# Reading the interface between a minibinder and a cell wall-associated hydrolase

The starting design is a helical minibinder of 94 residues that rests its first, fourth and fifth helices against the target, a cell wall-associated hydrolase (invasion-associated protein) from Treponema. Every structure and change in binding described here is computed, not measured.

Target sequence, possibly one domain of the protein: MKDYSKEAEENLKKYSDFLEVQGCGKVEMFHNLLAEFNGTPYVWGDETTESSDCSGTVCASLNALYKKNIRVTADSLYRNYFTAPAEDYEGIQAAFLLNKDGKAIHVAGYMGKGLFLNESSLEEHGGTPRTLSELKKMYSPYLLTRRKLKEGKWA

Starting binder: MKSMEEITEEAKKAVEEGKKEGKSMPEIFVEIMKEKGLSDELKEFLKEEGKSPKDITAQDISDFILWLQIWKGIKDLALIMQLHAILAAFKKLQ

Structure prediction before any mutation:
């Protein structure tokens, strides 16, 4: 019996390894790995290109990139990993949606070209590239803020 | 799926063969995309970028691969890996 989720996880890791061998930089690799979640159906708790939730896309991409197996929530990504402020669009970044208590309740990884990969049950067709402006409109009145992955935190 | 070594060697050979025939990098890339069935996608991408096929750069190829994943929903990892190998082969011949 074929396990499509395990195969999808292995294929993402193989893709990451290939990009590295071809000389691709870490940030560009992250963008390309996130792009594999385009059209991925939303399923709470999942973290593969067959199905994923918001934090699953980011965790799976970072795991492939850094050869790790870390699975955390959007709030943990916000509080413990993406702790550096984002004043530009460089580095590994994500957009975080904060509730009134300052808890991150959603995350979308930055995939380059002004776009964030939004894996949300609100997206009709699964993982969807969105601009920051689109995300702000979609999730109003929640606060949307960007953060960078702190050097060494996932490595 | 083919091994990473096979994909890399095939891309290198295809680029080297085009260079031996006196073709420019843009010409070689256009021909490879035709062979892979991606001519329509490449034409659409270049039109959106306002670029002629004869002016394709290594950066344009990198952008095209990401564009395929984002806007054309291409999830065939074997194909995407082949395109990255072609890009790398072009960079090495510069």
């Amino acid at each position: 019996m074929k396990d499509y989720s395990k195969e999808a996880e292995e294929n993402l890791k193989k893709y990451s390894d290939f990009l590295e061998v071809q000389g691709c930089g870490k940030v560009e690799m992250f963008h390309n790995l996130l792009a594999e979640f385009n059209g991925t159906p939303y399923v709470w708790g999942d973290e593969t290109t067959e199905s994923s939730d918001c934090s699953g896309t980011v965790c799976a991409s970072l795991n492939a990139l850094y050869k790790k197996n870390i699975r955390v929530t959007a709030d943990s990504l916000y509080r413990n990993y993406f702790t550096a402020p984002a004043e530009d669009y460089e580095g590994i970044q994500a957009a975080f949606l904060l509730n009134k208590d300052g808890k991150a309740i959603h995350v979308a990884g930055y995939m380059g070209k002004g776009l964030f990969l939004n894996e949300s049950s609100l997206e009709e067709h699964g993982g969807t590239p969105r601009t920051l402006s689109e995300l702000k409109k979609m999730y109003s009145p929640y606060l949307l803020t960007r953060r960078k992955l702190k050097e060494g935190k996932w490595a | 799926m083919k091994s990473m070594e096979e994909i890399t060697e095939e891309a290198k050979k295809a680029v080297e063969e085009g260079k031996k025939e006196g073709k420019s990098m843009p010409e070689i890339f256009v021909e490879i995309m035709k062979e892979k069935g991606l001519s329509d996608e490449l034409k659409e991408f270049l039109k959106e970028e306002g670029k002629s096929p004869k002016d394709i750069t290594a950066q344009d190829i990198s952008d095209f691969i990401l564009w395929l994943q984002i806007w054309k929903g291409i999830k065939d990892l074997a194909l995407i890996m082949q395109l990255h190998a072609i890009l790398a082969a072009f960079k090495k011949l510069q």

Helix 5 of the binder lies over the target's Tyr15, Phe18 and Leu19, while helix 1 meets the target's Phe18 and Gln22. Helix 4 follows the target from Glu28 to Asn38 and also reaches its Met111, Lys113, Leu115 and Pro129. Each variant is made from, and compared with, the best design so far, called the current lead. Mutations are always in the binder.

## Along helices 4 and 5

Asp63 forms a salt bridge with the target's Lys113, and Ala85 rests against the target's Phe18. Does Asp63→Asn/Ala85→Ile do anything to binding at all?

Yes, it greatly weakens predicted binding, and the binder can no longer be placed reliably. Asparagine gives up the charge needed for the salt bridge, and isoleucine may be too bulky for its site, but this variant cannot separate the two effects.

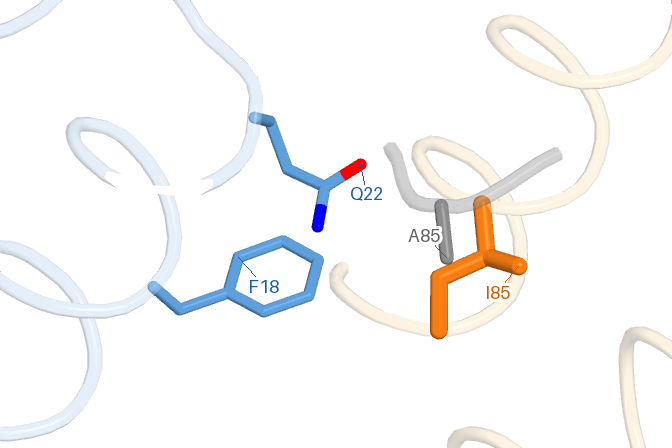
Ala85→Ile with the target's Phe18 and Gln22, showing the old side chain in gray, the new one in orange and target residues in blue. The close-ups each come from a single predicted structure, whose polar contacts are dashed; the text counts only contacts that most of the models share.

Met81 lies against the target's Tyr15 and Phe18, while His84 hydrogen-bonds to that tyrosine and touches both it and the target's Leu19. Is Met81→Phe/His84→Gln a gain-of-affinity change?

No, it reduces predicted affinity. Phe81 touches the target's Lys14, Tyr15 and Phe18, and Gln84 hydrogen-bonds to the target's Tyr15 and Asn32 while meeting its Phe18 and Leu19. The binder's Lys91 even gains a salt bridge to the target's Glu28, so the contacts do not explain the loss.

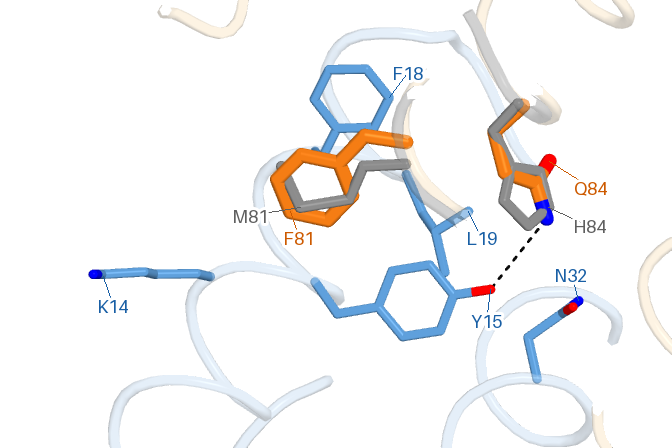
Met81→Phe/His84→Gln with the target's Lys14, Tyr15, Phe18, Leu19 and Asn32.

If Met81→Gln alone replaced the methionine beside those two aromatic rings, would you expect a stronger or weaker binder?

Much weaker, in the prediction, and no dependable bound arrangement emerges. Glutamine is close to methionine in size, which suggests that its polar amide is a poor substitute for a nonpolar chain against the rings.

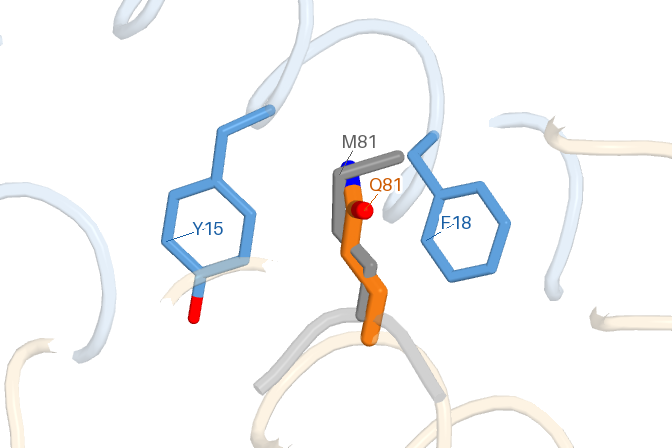
Met81→Gln with the target's Tyr15 and Phe18.

Gln69 touches the target's Ala35 and hydrogen-bonds to its Tyr15, Glu36 and Asn32 backbone. Ile70 nestles against the target's Met111, Leu115 and Pro129. If you can only afford variants expected to improve binding, does Gln69→Trp/Ile70→Ser qualify?

It doesn't; predicted binding goes down. Both positions keep their backbone hydrogen bonds to the target's Asn38. However, Trp69 leans on the target's Tyr15, Ala35 and Glu36 without side-chain hydrogen bonds, and Ser70 reaches only Pro129 of the target's nonpolar patch. Either loss could be responsible.

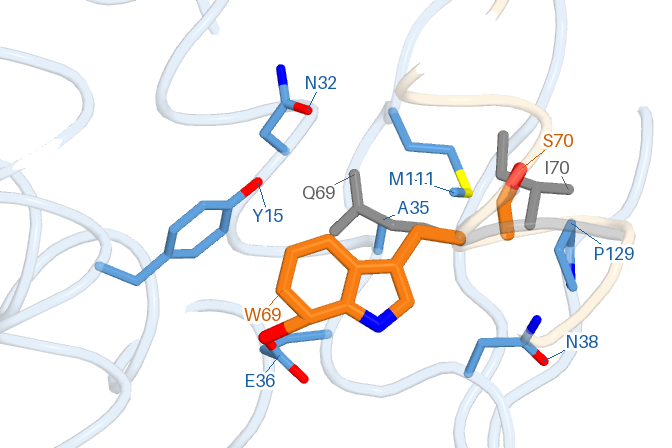
Gln69→Trp/Ile70→Ser with target residues including Tyr15, Glu36, Asn38 and Pro129.

## The near end of helix 1

Met4 touches the target's Phe18. What is your verdict on Met4→Lys: a help, a hindrance or neither?

Neither, really: predicted binding is about the same, and the starting design remains the current lead. Lys4 still meets the ring, probably through the hydrocarbon stretch of its side chain.

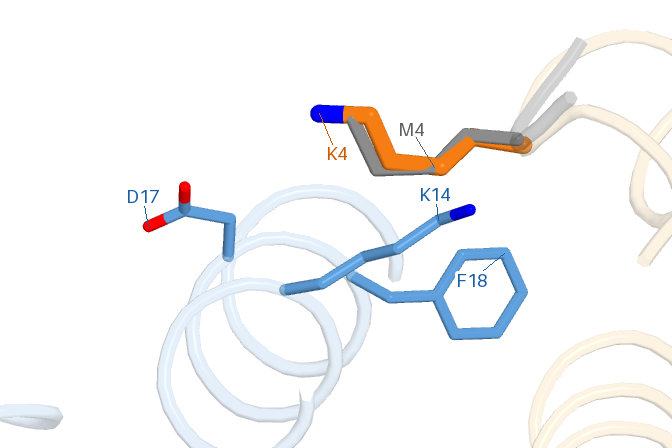
Met4→Lys with the target's Lys14, Asp17 and Phe18.

## The tip of helix 4

Trp71 lies against the target's Leu115. Does Trp71→Lys make any difference to binding?

Yes, it strengthens predicted binding, and this variant becomes the current lead. Lys71 has no lasting contact with the target, and hydrogen bonds from the binder's Gln69 and Lys75 to the target's Asn32 backbone and Thr40, respectively, disappear. The contacts offer no reason for the gain, though a flexible, water-loving side chain may suit this spot better than a large ring.

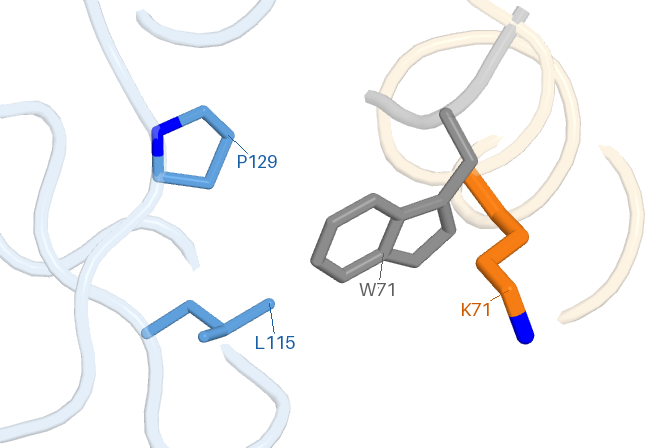
Trp71→Lys with the target's Leu115 and Pro129.

In the current lead, Gln69 touches the target's Ala35 and hydrogen-bonds to its Glu36 and, through the binder backbone, its Asn38. Is Gln69→Arg a gain-of-affinity mutation?

Yes, predicted affinity improves, and Arg69 is carried forward with Lys71. It keeps the contacts with the target's Ala35 and Asn38 while lying along Glu36, forming a salt bridge with that residue and hydrogen-bonding to its backbone. Pairing a long, positive side chain with an acidic neighbor probably accounts for the gain.

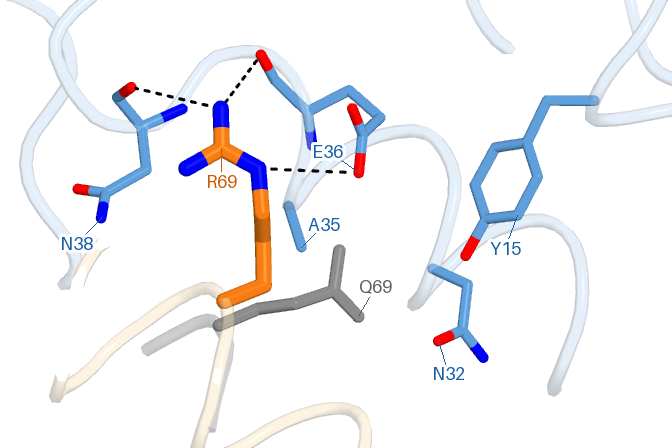
Gln69→Arg with the target's Tyr15, Asn32, Ala35, Glu36 and Asn38.

## Across the target's helices

Thr8 hydrogen-bonds to the target's Gln22. With Thr8→Glu, would you call the result a stronger or weaker binder?

Far weaker, by prediction. Glu8 keeps the hydrogen bond and also presses against that glutamine, so no lost contact explains the drop. Its extra length or negative charge may be unwelcome here.

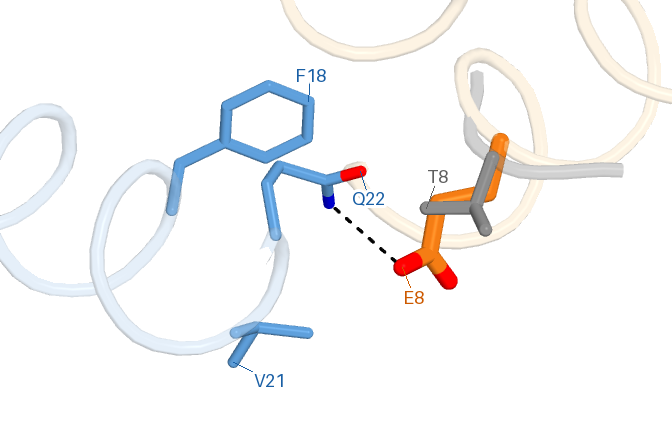
Thr8→Glu with the target's Phe18, Val21 and Gln22.

Leu66 only grazes the target's His31, Asn32, Ala35, Met111 and Lys113. On a budget reserved for expected improvements, does Leu66→Asp qualify?

It doesn't; computed binding falls sharply. Asp66 forms a salt bridge with the target's Lys113, and Arg69 gains hydrogen bonds to the target's Tyr15 and Asn32, but the binder's Ser62 loses its bond to the target's Glu28. A likely cost is stripping water from a charge in a partly nonpolar site, which a salt bridge does not always repay.

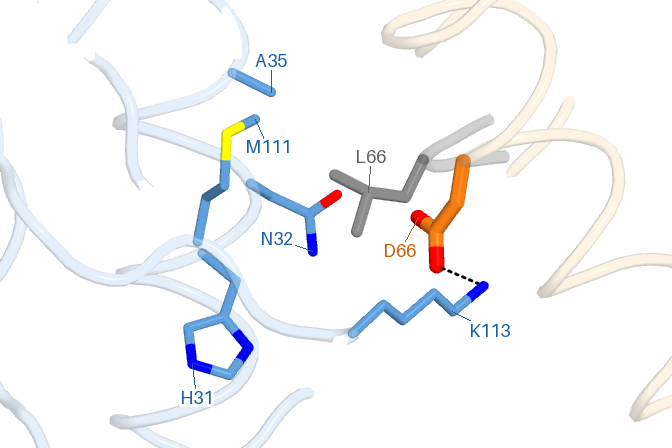
Leu66→Asp with the target's His31, Asn32, Ala35, Met111 and Lys113.

Met4→Glu puts a negative charge where methionine meets the target's Phe18. Is that a help, a hindrance or neither?

Neither; modelled binding is comparable, and Met4 stays. Glu4 still touches the ring, as lysine does, so this position seems indifferent to the sign of the charge.

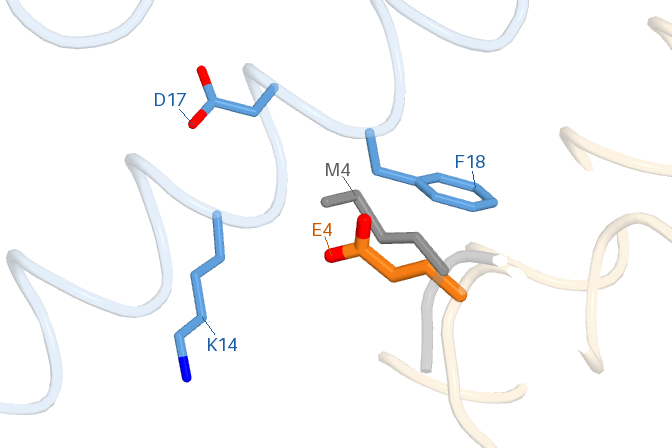
Met4→Glu with the target's Lys14, Asp17 and Phe18.

Leu87, in helix 5, makes only glancing contact with the target's Glu28. Does Leu87→Ile affect binding at all?

Yes, it weakens predicted binding. Ile87 has no persistent target contact, but so small a difference hardly explains the result. Isoleucine branches next to the backbone and generally suits helices less well than leucine, which may matter here.

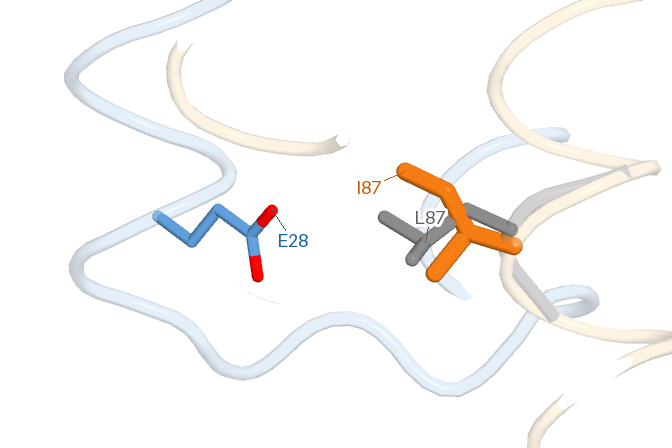
Leu87→Ile with the target's Glu28.

## Beside the target's Met111 and Pro129

Ile70 touches the target's Met111 and Pro129 and makes a backbone hydrogen bond to its Asn38, whereas Phe90 has no regular partner on the target. Does Ile70→Val/Phe90→Leu bring a gain in affinity?

Yes, predicted affinity rises, and both mutations join the current lead. Val70 loses the hydrogen bond but fits against the target's Ala35, Met111 and Pro129, while Leu90 still lacks a partner. The binder's Glu49, in helix 3, gains a salt bridge to the target's Lys113. Smaller side chains may let the binder settle differently, though neither mutation can be credited alone.

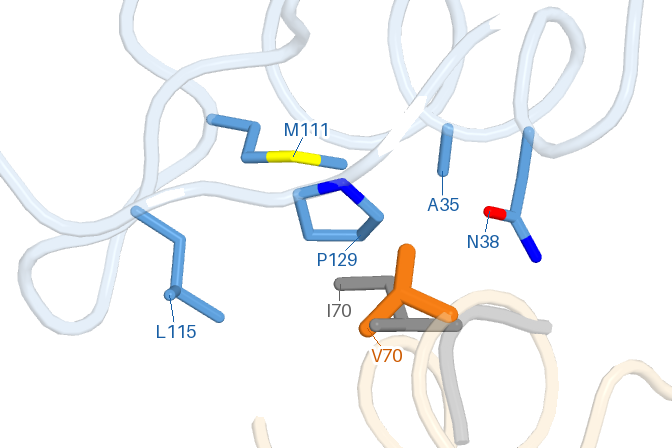
Ile70→Val with the target's Ala35, Asn38, Met111, Leu115 and Pro129.

## Around the target's Phe18 and Gln22

Thr8 still hydrogen-bonds to the target's Gln22. If Thr8→Glu were made in this new background, would the binder be stronger or weaker?

Weaker again in the prediction, plainly though less severely. Glu8 keeps the bond and touches the target's Phe18, while the binder's Glu49 loses its salt bridge to the target's Lys113. Losses in both backgrounds suggest a preference for the shorter, neutral threonine.

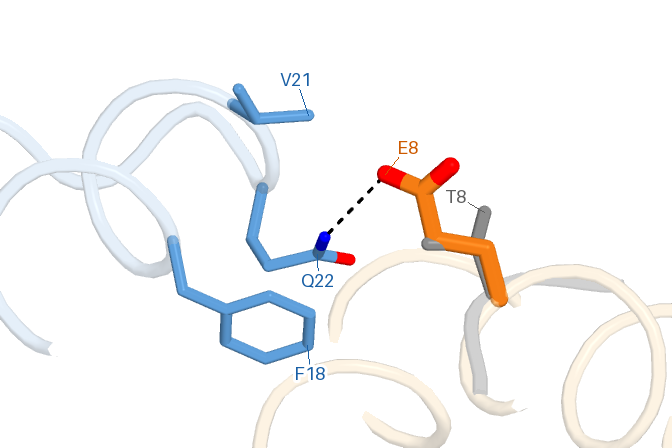
Thr8→Glu beside the target's Phe18, Val21 and Gln22.

Met4 likewise still rests on the target's Phe18. If only expected gains earn a place, does Met4→Glu qualify now?

It doesn't; predicted binding is flat. Glu4 preserves the contact, which again points to a tolerant position.

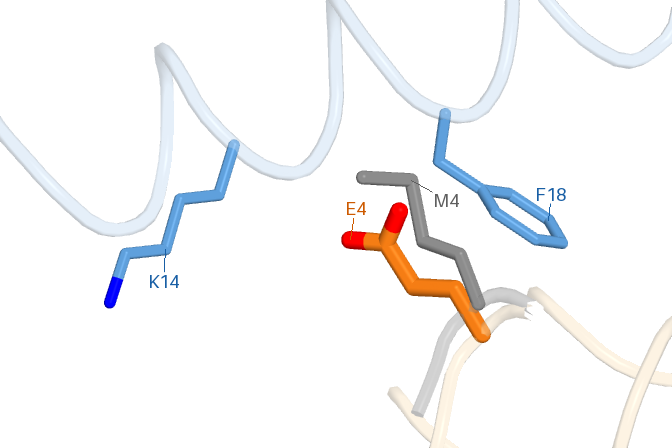
Met4→Glu with the target's Lys14 and Phe18.

Ala85 now just brushes the target's Phe18 and Gln22. How would you judge Ala85→Thr: a help, a hindrance or neither?

A major hindrance to predicted binding, leaving no trustworthy placement of the binder. Threonine, like the isoleucine tried earlier, is larger than alanine and branches near the backbone. There is probably too little room for either.

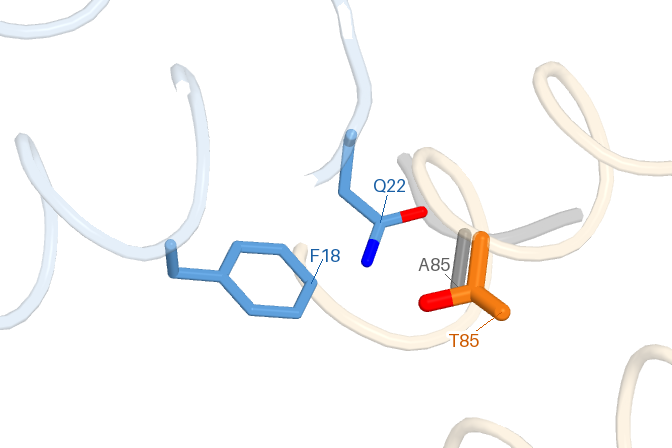
Ala85→Thr with the target's Phe18 and Gln22.

## Helix 5 and its neighbor, helix 4

Ala78 makes no sustained contact with the target. Does Ala78→Asn do anything to binding?

Not really; it is predicted to be neutral and is not kept. Asn78 does not engage the target either, which likely explains the indifference.

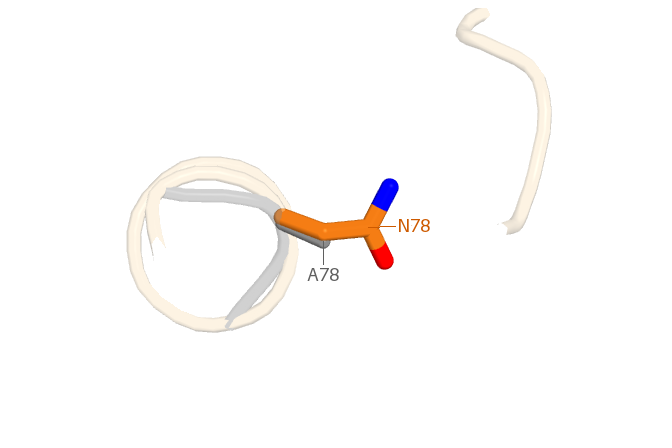
Ala78→Asn, with no target residue near enough to be drawn.

Val70 sits against the target's Ala35, Met111 and Pro129. His84 hydrogen-bonds to the target's Tyr15 and Asn32 and touches its Tyr15 and Leu19. Is Val70→His/His84→Met a gain-of-affinity change?

No, it greatly reduces predicted affinity. His70 trades the target's Ala35 for its Leu115, Met84 keeps only the target's Leu19, and Arg69 loses its hydrogen bond to the target's Glu36 backbone. The missing hydrogen bonds at position 84 and the larger, more polar ring at position 70 are both plausible causes.

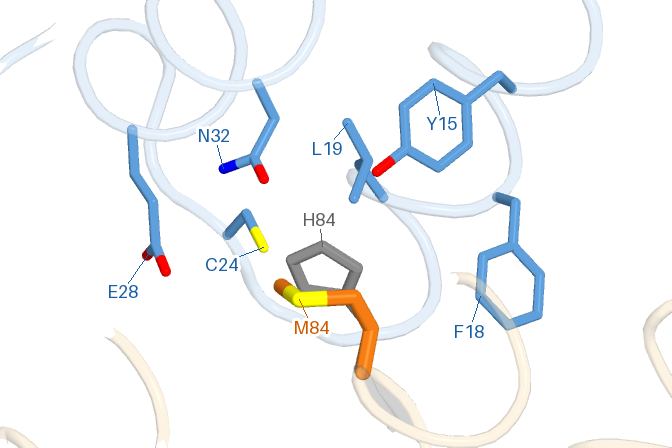
His84→Met with target residues including Tyr15, Phe18, Leu19 and Asn32.

## The interface as a whole

The best design carries Gln69→Arg/Ile70→Val/Trp71→Lys/Phe90→Leu. It is predicted to bind far better than the starting design, with a confidently modelled interface.

Its sequence: MKSMEEITEEAKKAVEEGKKEGKSMPEIFVEIMKEKGLSDELKEFLKEEGKSPKDITAQDISDFILWLRVKKGIKDLALIMQLHAILAALKKLQ

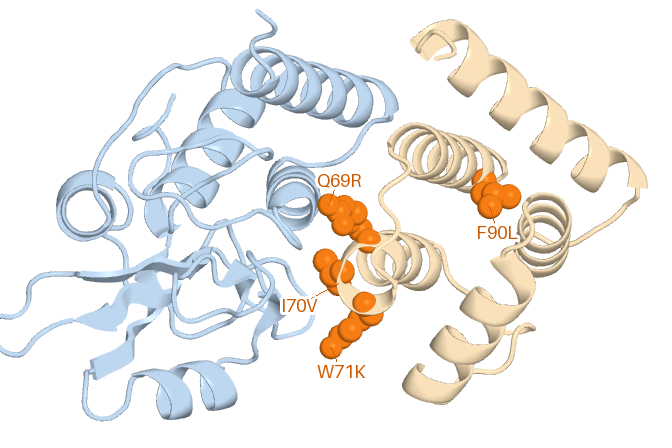
The final complex, with the target in pale blue, the binder in pale orange and the side chains that differ from the start as orange spheres.

The predictions favor a binder that covers the target's Tyr15 and Phe18 with nonpolar side chains, here Ile7, Leu77, Ile80 and Met81. Beside them, they favor a small alanine at position 85, threonine at 8 for the target's Gln22, and leucine at 87. His84 links the target's Tyr15 and Asn32 and looks worth keeping, although it is never mutated alone.

On helix 4, they favor arginine at 69 opposite the target's Glu36, leucine at 66, and lysine over tryptophan at 71. A compact nonpolar residue at 70 appears to suit the target's Met111 and Pro129, on the evidence of paired mutations only. The binder's Glu49 and Asp63 offer negative charge to the target's Lys113, and Ser62 hydrogen-bonds to the target's Glu28.

The predictions argue against acidic residues at binder positions 8 and 66, a polar amide at 81, and branched bulk at 85, while positions 4 and 78 tolerate the mutations tried. On this surface, a side chain's size and polarity seem a better guide to predicted binding than whether it adds contacts.